# Substitutions in an antibody Fv against a bacterial PTS EIIA type-4 domain

Target, a bacterial PTS EIIA type-4 domain-containing protein: MKRKFLIGSHGRLASGLQSSIDILAGMGQALETIDAYVDDSDYTSQIDDFIAGVAADEQGLIFTDLLGGSVNQKMVTAVMNSGKDNIFLITNSNLATLLSLVFLKPGEALTKDEIVTVINESQVQLVDLVPETNSEDDFFD

Starting Fv, heavy (HC) and light (LC) variable domains: VH: EVQLVESGGGLVKPGGSLKLSCAASGFTFSYYWMSWVRQTPEKRLEWVAMIFVIGGLKYYPDSVKGRFTISRDNAKNTLYLQMSSLRSEDTAMYYCARNKPYGAFAYWGQGTLVTVSS VL: DIQMTQSPASQSASLGESVTITCLASQTVSKNLAWYQQKPGKSPQLLIYAIDKLADGVPSRFSGSGSGTKFSFKISSLQAEDFVSYYCQQGSGFRYTFGGGTKLEIK

The predicted pose of the binder on its target:
Amino acid sequence: MKRKFLIGSHGRLASGLQSSIDILAGMGQALETIDAYVDDSDYTSQIDDFIAGVAADEQGLIFTDLLGGSVNQKMVTAVMNSGKDNIFLITNSNLATLLSLVFLKPGEALTKDEIVTVINESQVQLVDLVPETNSEDDFFD
Amino acid sequence: EVQLVESGGGLVKPGGSLKLSCAASGFTFSYYWMSWVRQTPEKRLEWVAMIFVIGGLKYYPDSVKGRFTISRDNAKNTLYLQMSSLRSEDTAMYYCARNKPYGAFAYWGQGTLVTVSS
Amino acid sequence: DIQMTQSPASQSASLGESVTITCLASQTVSKNLAWYQQKPGKSPQLLIYAIDKLADGVPSRFSGSGSGTKFSFKISSLQAEDFVSYYCQQGSGFRYTFGGGTKLEIK
């Protein structure tokens, strides 16, 4: 089963994520991107074209930058208006989630449970920067 | 200096299990994606597993998916490969490798030999 | 998965000559193409990544080129230590695959 991918964002975050995916995984051009509000163009036709391009035997994954932002809201509206049930919409997207979902089980449809599991495993994380203590110094405690 | 030292190889019968370890030093292990790559007796190089820095994000080729599990312990600077349902085709030298941008493997260990034979 | 067809499988050459090894990918790999050297009894060592970038400490007599699906690796002015094995590798989609290798033998 073929999967199709769209990233939409305020500004150039979408094309920036595509660029990073290309460096890390070499397949950035397999993703469509919408850099909204970088000029006066109307991006809603691009959303509709992507959705129309997802055949009934295919799967669409749409990624947006911010839950409740205008790009996310327009994607939700467009997907709901399409009546299609083979399109998943993910928001608050980060590079780790994108990499993990785009390259998971290539050629196979993803289930809702698989998507949720990957999202939970790819969350933004705080890096612990605590310096290592010398274990010999701790010997007498 | 970057060092990767594999261990845990040996002789095992078909259907058996074996766990490999890779001890890392000379770099901040927790910052790097890590892989296992094997070389068969016919000298073919085959990638067999990759793991991200933190979490359970792991990738495998179809030839080992469901039989091999990669894992890491960042506190111990150690990478692991749990192999089960081993086949004669899994006989190889198993290398631990550090991933690099553009999909390359910058540093390799010396390898540990796994022989799957009756 | 992306198949890598490496040729030739073996090559004879003399000291001071130049040789070219090629790899053909079954589909585009963007810039995720690397070349490795392997000496007998040793692990592979990265020579070139991102098609044409030399890894640290690699002599400039090694070079890479290509785009899309066709890639070349060249050794200029062959030295005695260069008569070993070489592999290409693609790194797209977290599905890494290697060419079949080329053994370079002194004539």
């Amino acid at each position: 089963m073929k999967r199709k991918f769209l990233i939409g964002s305020h500004g150039r975050l979408a094309s920036g994520l595509q660029s990073s995916i290309d460096i890390l995984a070499g397949m950035g051009q397999a993703l469509e991107t919408i850099d909204a509000y970088v000029d006066d163009s109307d991006y809603t036709s691009q959303i509709d074209d992507f959705i129309a391009g997802v055949a009934a035997d295919e799967q669409g994954l749409i990624f947006t930058d911010l839950l409740g932002g205008s790009v996310n809201q327009k994607m939700v509206t467009a997907v709901m208006n399409s009546g299609k049930d083979n399109i998943f919409l993910i928001t608050n997207s980060n590079l780790a989630t994108l990499l993990s979902l785009v390259f998971l089980k290539p050629g196979e449809a993803l289930t809702k449970d698989e998507i949720v599991t990957v999202i939970n495993e790819s969350q933004v994380q705080l890096v612990d920067l605590v310096p290592e203590t010398n274990s010999e110094d701790d010997f007498f405690d | 200096e970057v060092q990767l030292v594999e261990s845990g190889g040996g002789l095992v019968k078909p259907g058996g299990s074996l766990k490999l370890s890779c001890a890392a030093s000379g770099f901040t292990f927790s910052y790097y994606w890590m892989s296992w790559v094997r070389q068969t007796p016919e000298k073919r190089l085959e990638w067999v597993a990759m793991i991200f820095v933190i979490g359970g994000l792991k990738y495998y080729p179809d030839s080992v998916k469901g039989r091999f599990t990669i894992s890491r312990d960042n506190a111990k600077n150690t990478l692991y490969l749990q192999m089960s349902s081993l086949r004669s085709e899994d006989t190889a030298m198993y290398y631990c490798a550090r991933n690099k941008p553009y999909g390359a493997f910058a540093y390799w260990g010396q390898g540990t030999l796994v022989t799957v034979s009756s | 998965d992306i198949q890598m067809t490496q040729s030739p499988a073996s090559q004879s050459a003399s000291l001071g000559e130049s040789v070219t090894i090629t790899c053909l990918a079954s589909q585009t790999v963007s810039k995720n193409l690397a070349w490795y050297q392997q000496k007998p009894g040793k692990s592979p060592q990265l020579l070139i990544y991102a098609i044409d970038k030399l890894a640290d400490g690699v002599p400039s007599r090694f070079s890479g080129s290509g785009s899309g699906t066709k890639f070349s690796f060249k050794i200029s002015s062959l030295q005695a230590e260069d008569f070993v094995s070489y592999y290409c590798q693609q790194g797209s989609g977290f599905r890494y695959t290697f060419g079949g290798g080329t053994k370079l033998e002194i004539k």

The site comprised target helix residues D22, I23, L24, A25, M27, A96, L99, S100, F103, V118 and E121, and loop residues G26, L104, P106 and V127. Antibody residues are prefixed HC or LC and numbered sequentially along each chain; unprefixed residues belong to the target.

At the start, HC W33 lay against L24 and L99, HC L57 against S100, and HC Y59 against F103. LC S92 met M27, and LC F94 met A25, L99 and F103. HC Y102 and LC G93 made backbone hydrogen bonds with I23 and A25 respectively, while LC S30 hydrogen-bonded to D22.

All structures and substitution effects were inferred from computational predictions, not measured. Each mutant was built on and compared with the template, the best design up to that point.

## HC I54->V, HC Y59->S and HC Y102->H

HC I54->V, HC Y59->S and HC Y102->H together weakened predicted binding. In the template, HC I54 only grazed Q125, whereas the two tyrosines rested on F103 and I23. Smaller side chains may have covered these hydrophobic residues less well, but the mutant could not be placed reliably on the target.

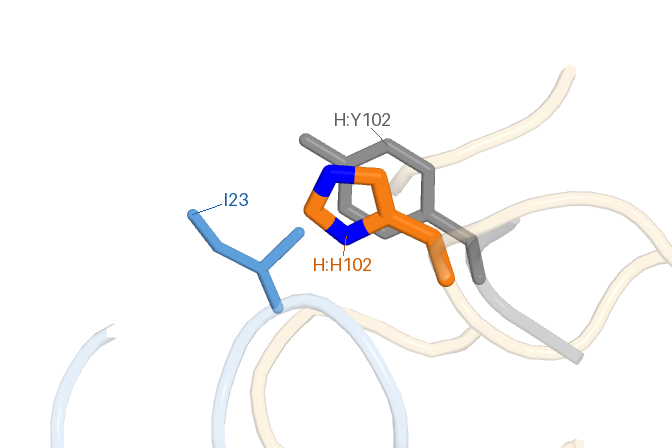
HC Y102->H beside I23, with the old side chain in gray, the new one in orange and target residues in blue. Dashes in these pictures mark polar contacts in a single prediction; some don't hold up in repeat predictions, and the text doesn't count them.

## HC Y59->Q and LC N32->F

The mutant carrying HC Y59->Q and LC N32->F was disfavored by the calculation, and its binding geometry was uncertain. Glutamine removed the ring next to F103, while phenylalanine added nonpolar bulk where LC N32 had skimmed D22 through G26. Either could have been responsible.

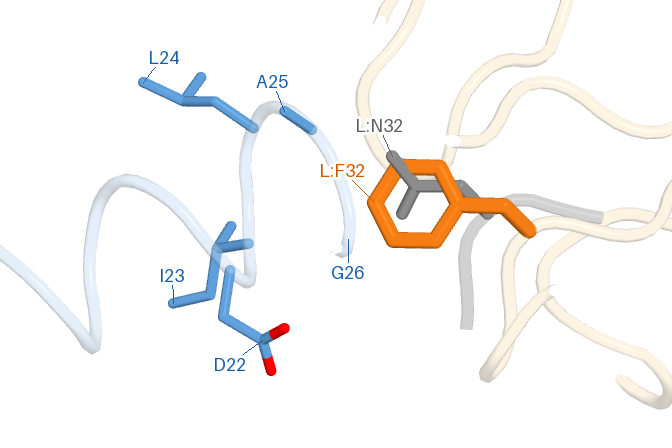
LC N32->F with target residues D22 through G26.

## HC Y59->L and LC V29->L

With HC Y59->L and LC V29->L, predicted binding was stronger, and this mutant became the template. Both positions actually lost contact: HC L59 only brushed F103, and LC L29 gave up the valine's faint touch on G26. The benefit may have been indirect, since HC L57 gained hydrophobic contact with L104, and LC F94 with L24.

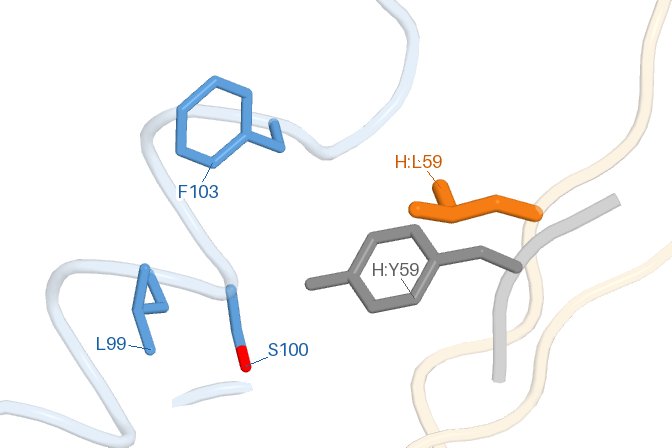
HC Y59->L near L99, S100 and F103.

## HC L59->I and LC F94->D

Combining HC L59->I with LC F94->D gave a much weaker expected binder, with no dependable model of the complex. HC L59 had been marginal, but LC F94 had sat among L24, A25, L99 and F103. A carboxylate is costly to bury among nonpolar groups, making the aspartate the likelier cause.

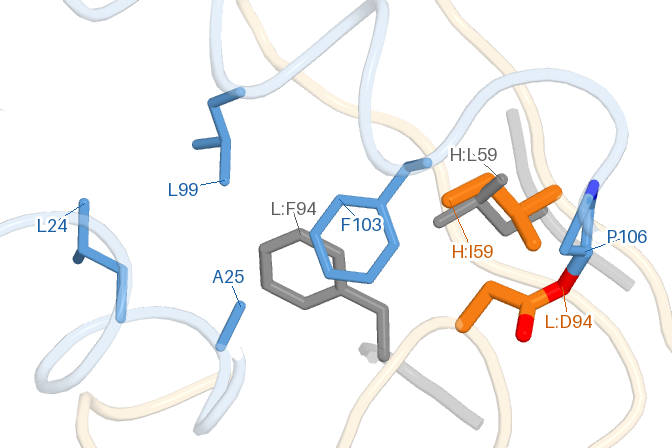
LC F94->D and HC L59->I with L24, A25, L99, F103 and P106.

## LC S30->F and LC G93->L

Predicted binding was far weaker after LC S30->F and LC G93->L, and the Fv's position was unresolved. Phenylalanine could not reproduce the serine's hydrogen bond to D22. Leucine may also have been too large where the LC G93 backbone had approached A25 closely enough to bond.

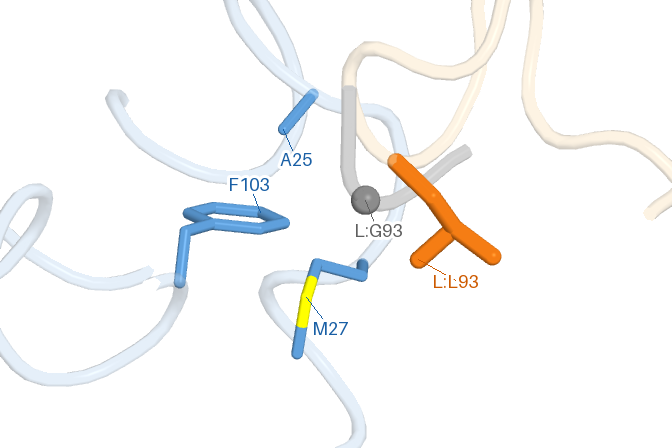
LC G93->L near A25, M27 and F103.

## LC N32->Q and LC S92->T

LC N32->Q with LC S92->T was favored by the calculation and was carried forward. LC N32 had simply rested against G26. The longer glutamine contacted A25 as well and hydrogen-bonded to the backbone of I23 and G26, while LC T92 kept the serine's contact with M27. The amide's extra reach plausibly helped, although it was not tested alone.

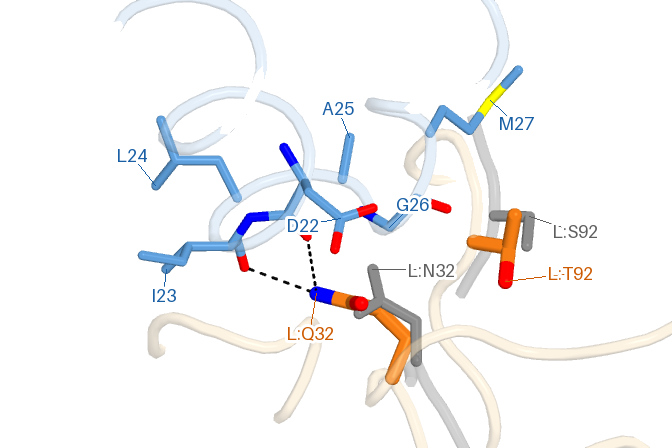
LC N32->Q and LC S92->T along target residues D22 through M27.

## HC F52->Y and LC Q32->L

The HC F52->Y and LC Q32->L mutant was expected to be a weaker binder. HC Y52 reached A96, where the phenylalanine had only skirted L99 and S100. LC L32 still lay against A25 and G26 but lost both hydrogen bonds, suggesting that the exposed target backbone preferred a polar partner.

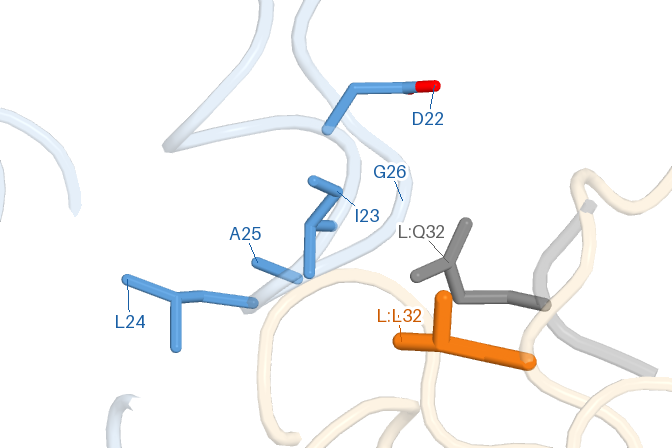
LC Q32->L beside target residues D22 through G26.

## HC G56->R and LC G93->A

HC G56->R and LC G93->A left predicted binding essentially unchanged, so the template was kept. The arginine turned a faint contact with E121 into a salt bridge. The alanine preserved the backbone bond to A25 and added contacts with M27 and F103. There was evidently room for a methyl group, but the extra contacts brought no net benefit.

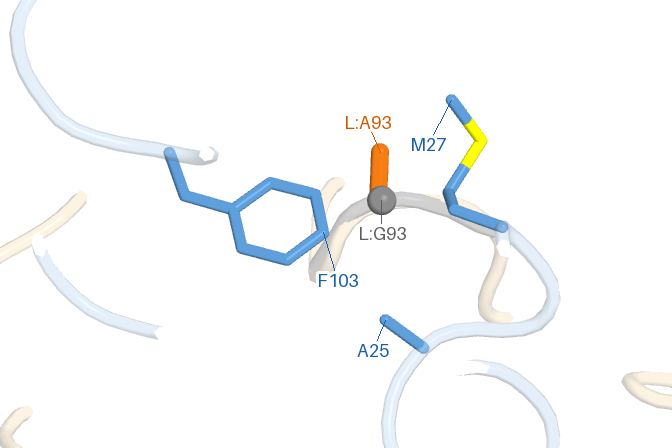
LC G93->A with A25, M27 and F103.

## HC G55->L and HC L57->M

Introducing HC G55->L and HC L57->M strengthened predicted binding, giving a new template. The glycine had hardly reached E121, whereas HC L55 lay against both V118 and E121. HC M57 kept the contact with L104, and the Fv shifted, bringing HC I54 onto A96. Broader nonpolar coverage by CDR-H2 probably contributed.

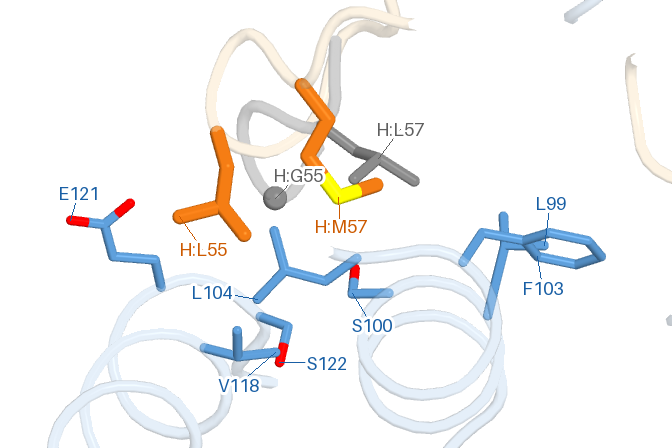
HC G55->L and HC L57->M near L99, S100, F103, L104, V118, E121 and S122.

## HC I54->L and HC L59->Y

The calculation had no clear preference between the HC I54->L, HC L59->Y mutant and the template, which stayed in place. HC L54 met A96 as isoleucine had, and the tyrosine restored firm contact with F103. However, HC L55 lost V118 and LC F94 lost L24, so gains and losses may have cancelled.

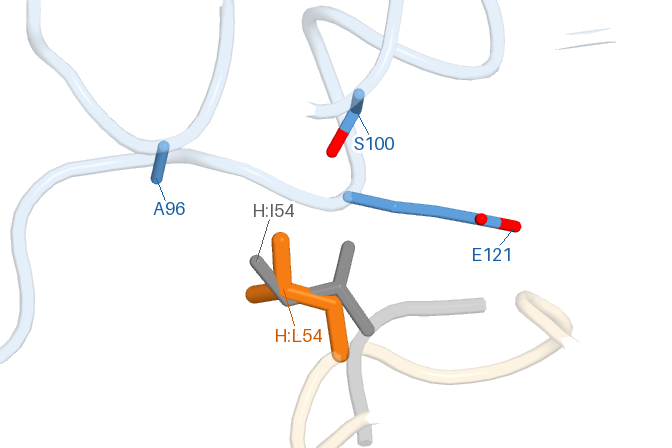
HC I54->L near A96, S100 and E121.

## HC T28->V, HC P101->V and LC F94->E

HC T28->V, HC P101->V and LC F94->E were strongly disfavored as a set. The first removed a faint contact with E132, and the second firmed up contact with I23. LC E94 still met A25 and F103 but no longer L24 or L99. As with aspartate, an acid in this hydrophobic patch was the leading suspect.

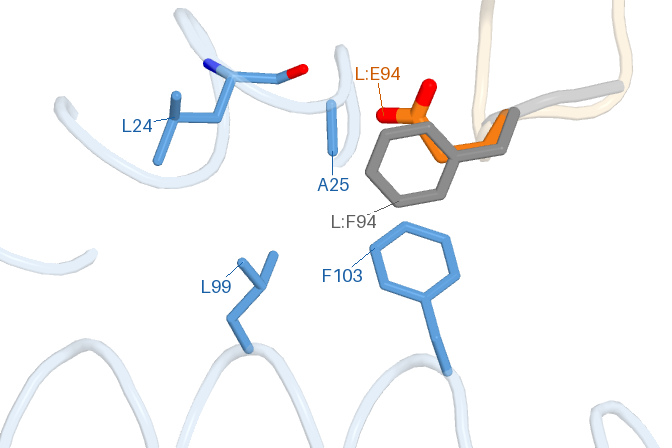
LC F94->E among L24, A25, L99 and F103.

## HC W33->F and HC Y102->W

Predicted binding held about level with HC W33->F and HC Y102->W, and neither was retained. The Fv shifted, and the smaller HC F33 kept L99 but lost L24. HC W102 preserved both the contact and the backbone bond with I23. These positions appeared to tolerate other aromatic rings, at least in combination.

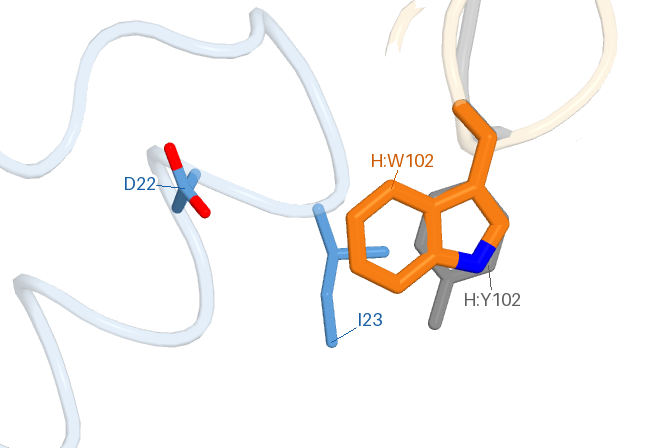
HC Y102->W beside D22 and I23.

## HC R98->N and LC G91->M

Pairing HC R98->N with LC G91->M produced a weaker expected binder. HC position 98 had no persistent target contact in either form. LC M91 pressed against A25, which the glycine had just grazed, while LC Q32 lost its own contact there. Methionine may have crowded its neighbor, although losing the arginine could also have disturbed CDR-H3.

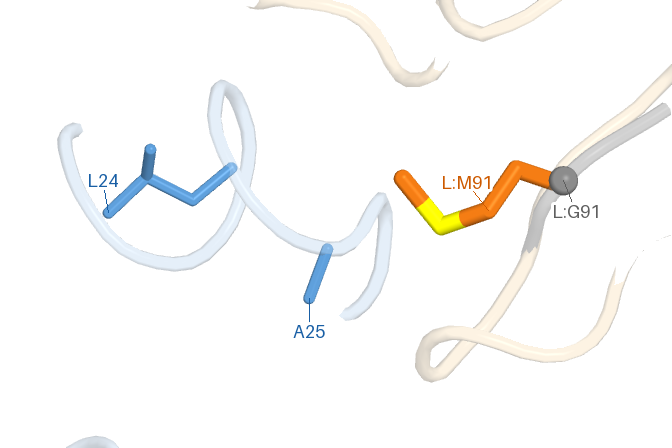
LC G91->M next to L24 and A25.

## HC G26->N and LC G91->K

With HC G26->N and LC G91->K, predicted binding fell sharply and no reliable arrangement of the complex emerged. HC G26 had made no lasting target contact. Lysine brought length and charge to the spot beside A25, which, together with the methionine result, suggested that LC position 91 had little room to spare.

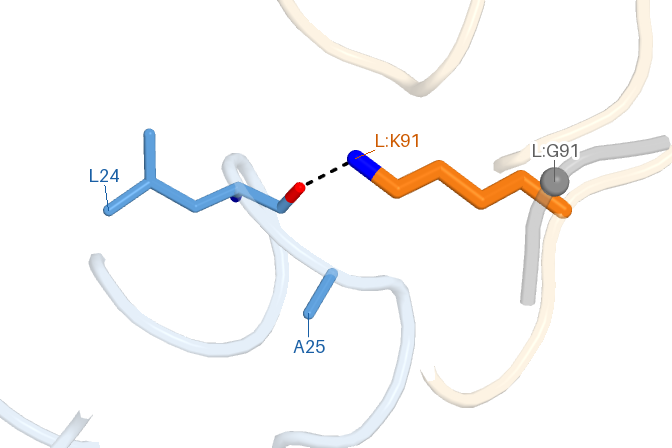
LC G91->K next to L24 and A25.

## HC A106->D and LC Q32->H

The calculation disfavored HC A106->D with LC Q32->H. Histidine matched the glutamine's contacts in this template, bonding to the backbone of D22, I23 and G26 and lying against A25 and G26. HC position 106 had no steady target contact before or after. The Fv shifted, but the contacts did not explain the loss.

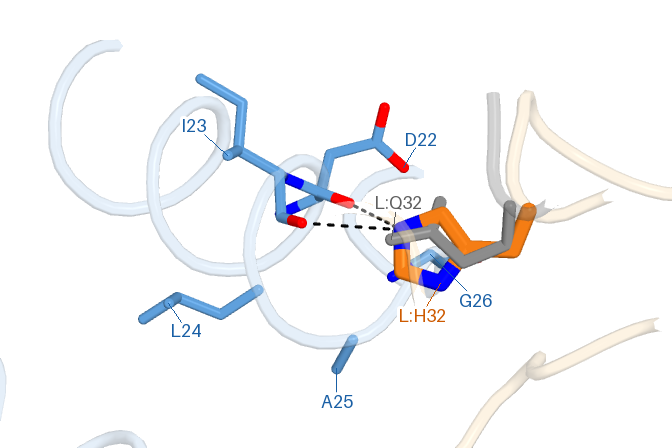
LC Q32->H along target residues D22 through G26.

## HC F52->M, HC G56->N and HC L59->Y

HC F52->M, HC G56->N and HC L59->Y yielded a stronger expected binder, which replaced the template. HC M52 reached L99, where the phenylalanine had no stable target contact in this template. HC position 56 stayed clear of the target, and LC F94 lost L24. Unlike the leucine, HC Y59 lay firmly against F103 and hydrogen-bonded to its backbone. The earlier return to tyrosine had lacked that bond and brought no net gain, so its value probably depended on its neighbors.

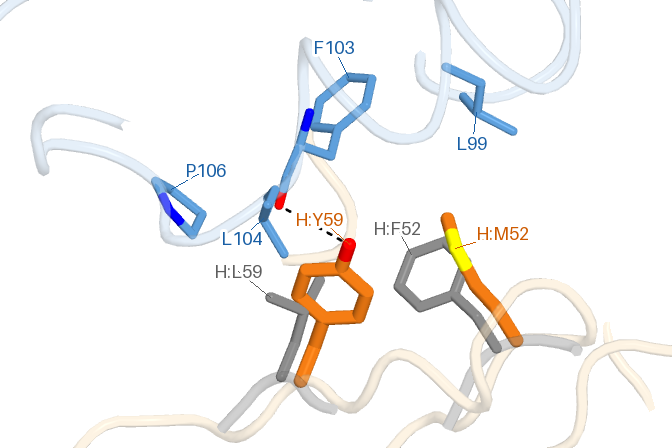
HC F52->M and HC L59->Y with L99, F103, L104 and P106.

## The resulting design

This last mutant was the best overall, with a confidently modelled interface and far stronger predicted binding than the start. It carried HC F52->M, HC G55->L, HC G56->N, HC L57->M, LC V29->L, LC N32->Q and LC S92->T, with HC position 59 back at tyrosine.

Final sequence: VH: EVQLVESGGGLVKPGGSLKLSCAASGFTFSYYWMSWVRQTPEKRLEWVAMIMVILNMKYYPDSVKGRFTISRDNAKNTLYLQMSSLRSEDTAMYYCARNKPYGAFAYWGQGTLVTVSS VL: DIQMTQSPASQSASLGESVTITCLASQTLSKQLAWYQQKPGKSPQLLIYAIDKLADGVPSRFSGSGSGTKFSFKISSLQAEDFVSYYCQQGTGFRYTFGGGTKLEIK

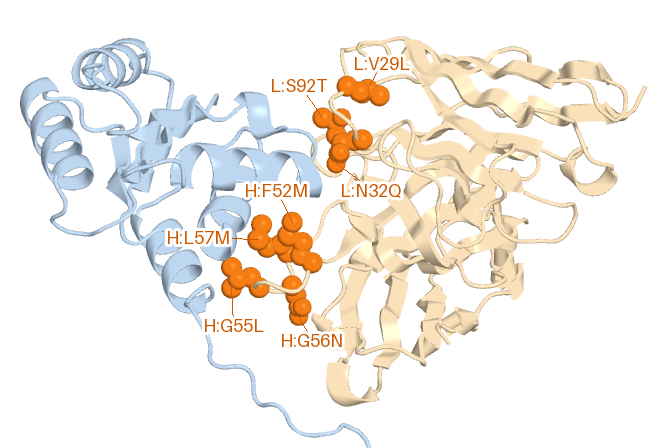
The whole final complex, with the target in pale blue, the binder in pale orange and side chains that differ from the start as orange spheres.

## What the target wants from a binder

The predictions favored aromatic and aliphatic side chains over the target's hydrophobic surface. HC W33 covered L24 and L99, LC F94 covered A25 and F103, and HC Y59 added a ring and a hydrogen bond at F103. Nonpolar CDR-H2 residues extended this coverage: HC M52 on L99, HC I54 on A96, HC L55 on V118 and E121, and HC M57 on S100, F103 and L104.

Along D22 through M27, the predictions favored hydrogen-bonding partners: LC S30 for the D22 contact, glutamine at LC position 32 for the exposed backbone, and the main chains of HC Y102 and LC G93 for I23 and A25. HC position 102 accepted tyrosine or tryptophan, LC position 93 glycine or alanine, and LC position 92 serine or threonine against M27.

The calculation disfavored mutants with an acid at LC position 94, a long side chain at LC position 91, phenylalanine, leucine or histidine at LC position 32, or bulk at both LC positions 30 and 93. A mutant with a salt bridge to E121 gained nothing overall. Because substitutions always came in groups, these preferences for individual positions remain inferences.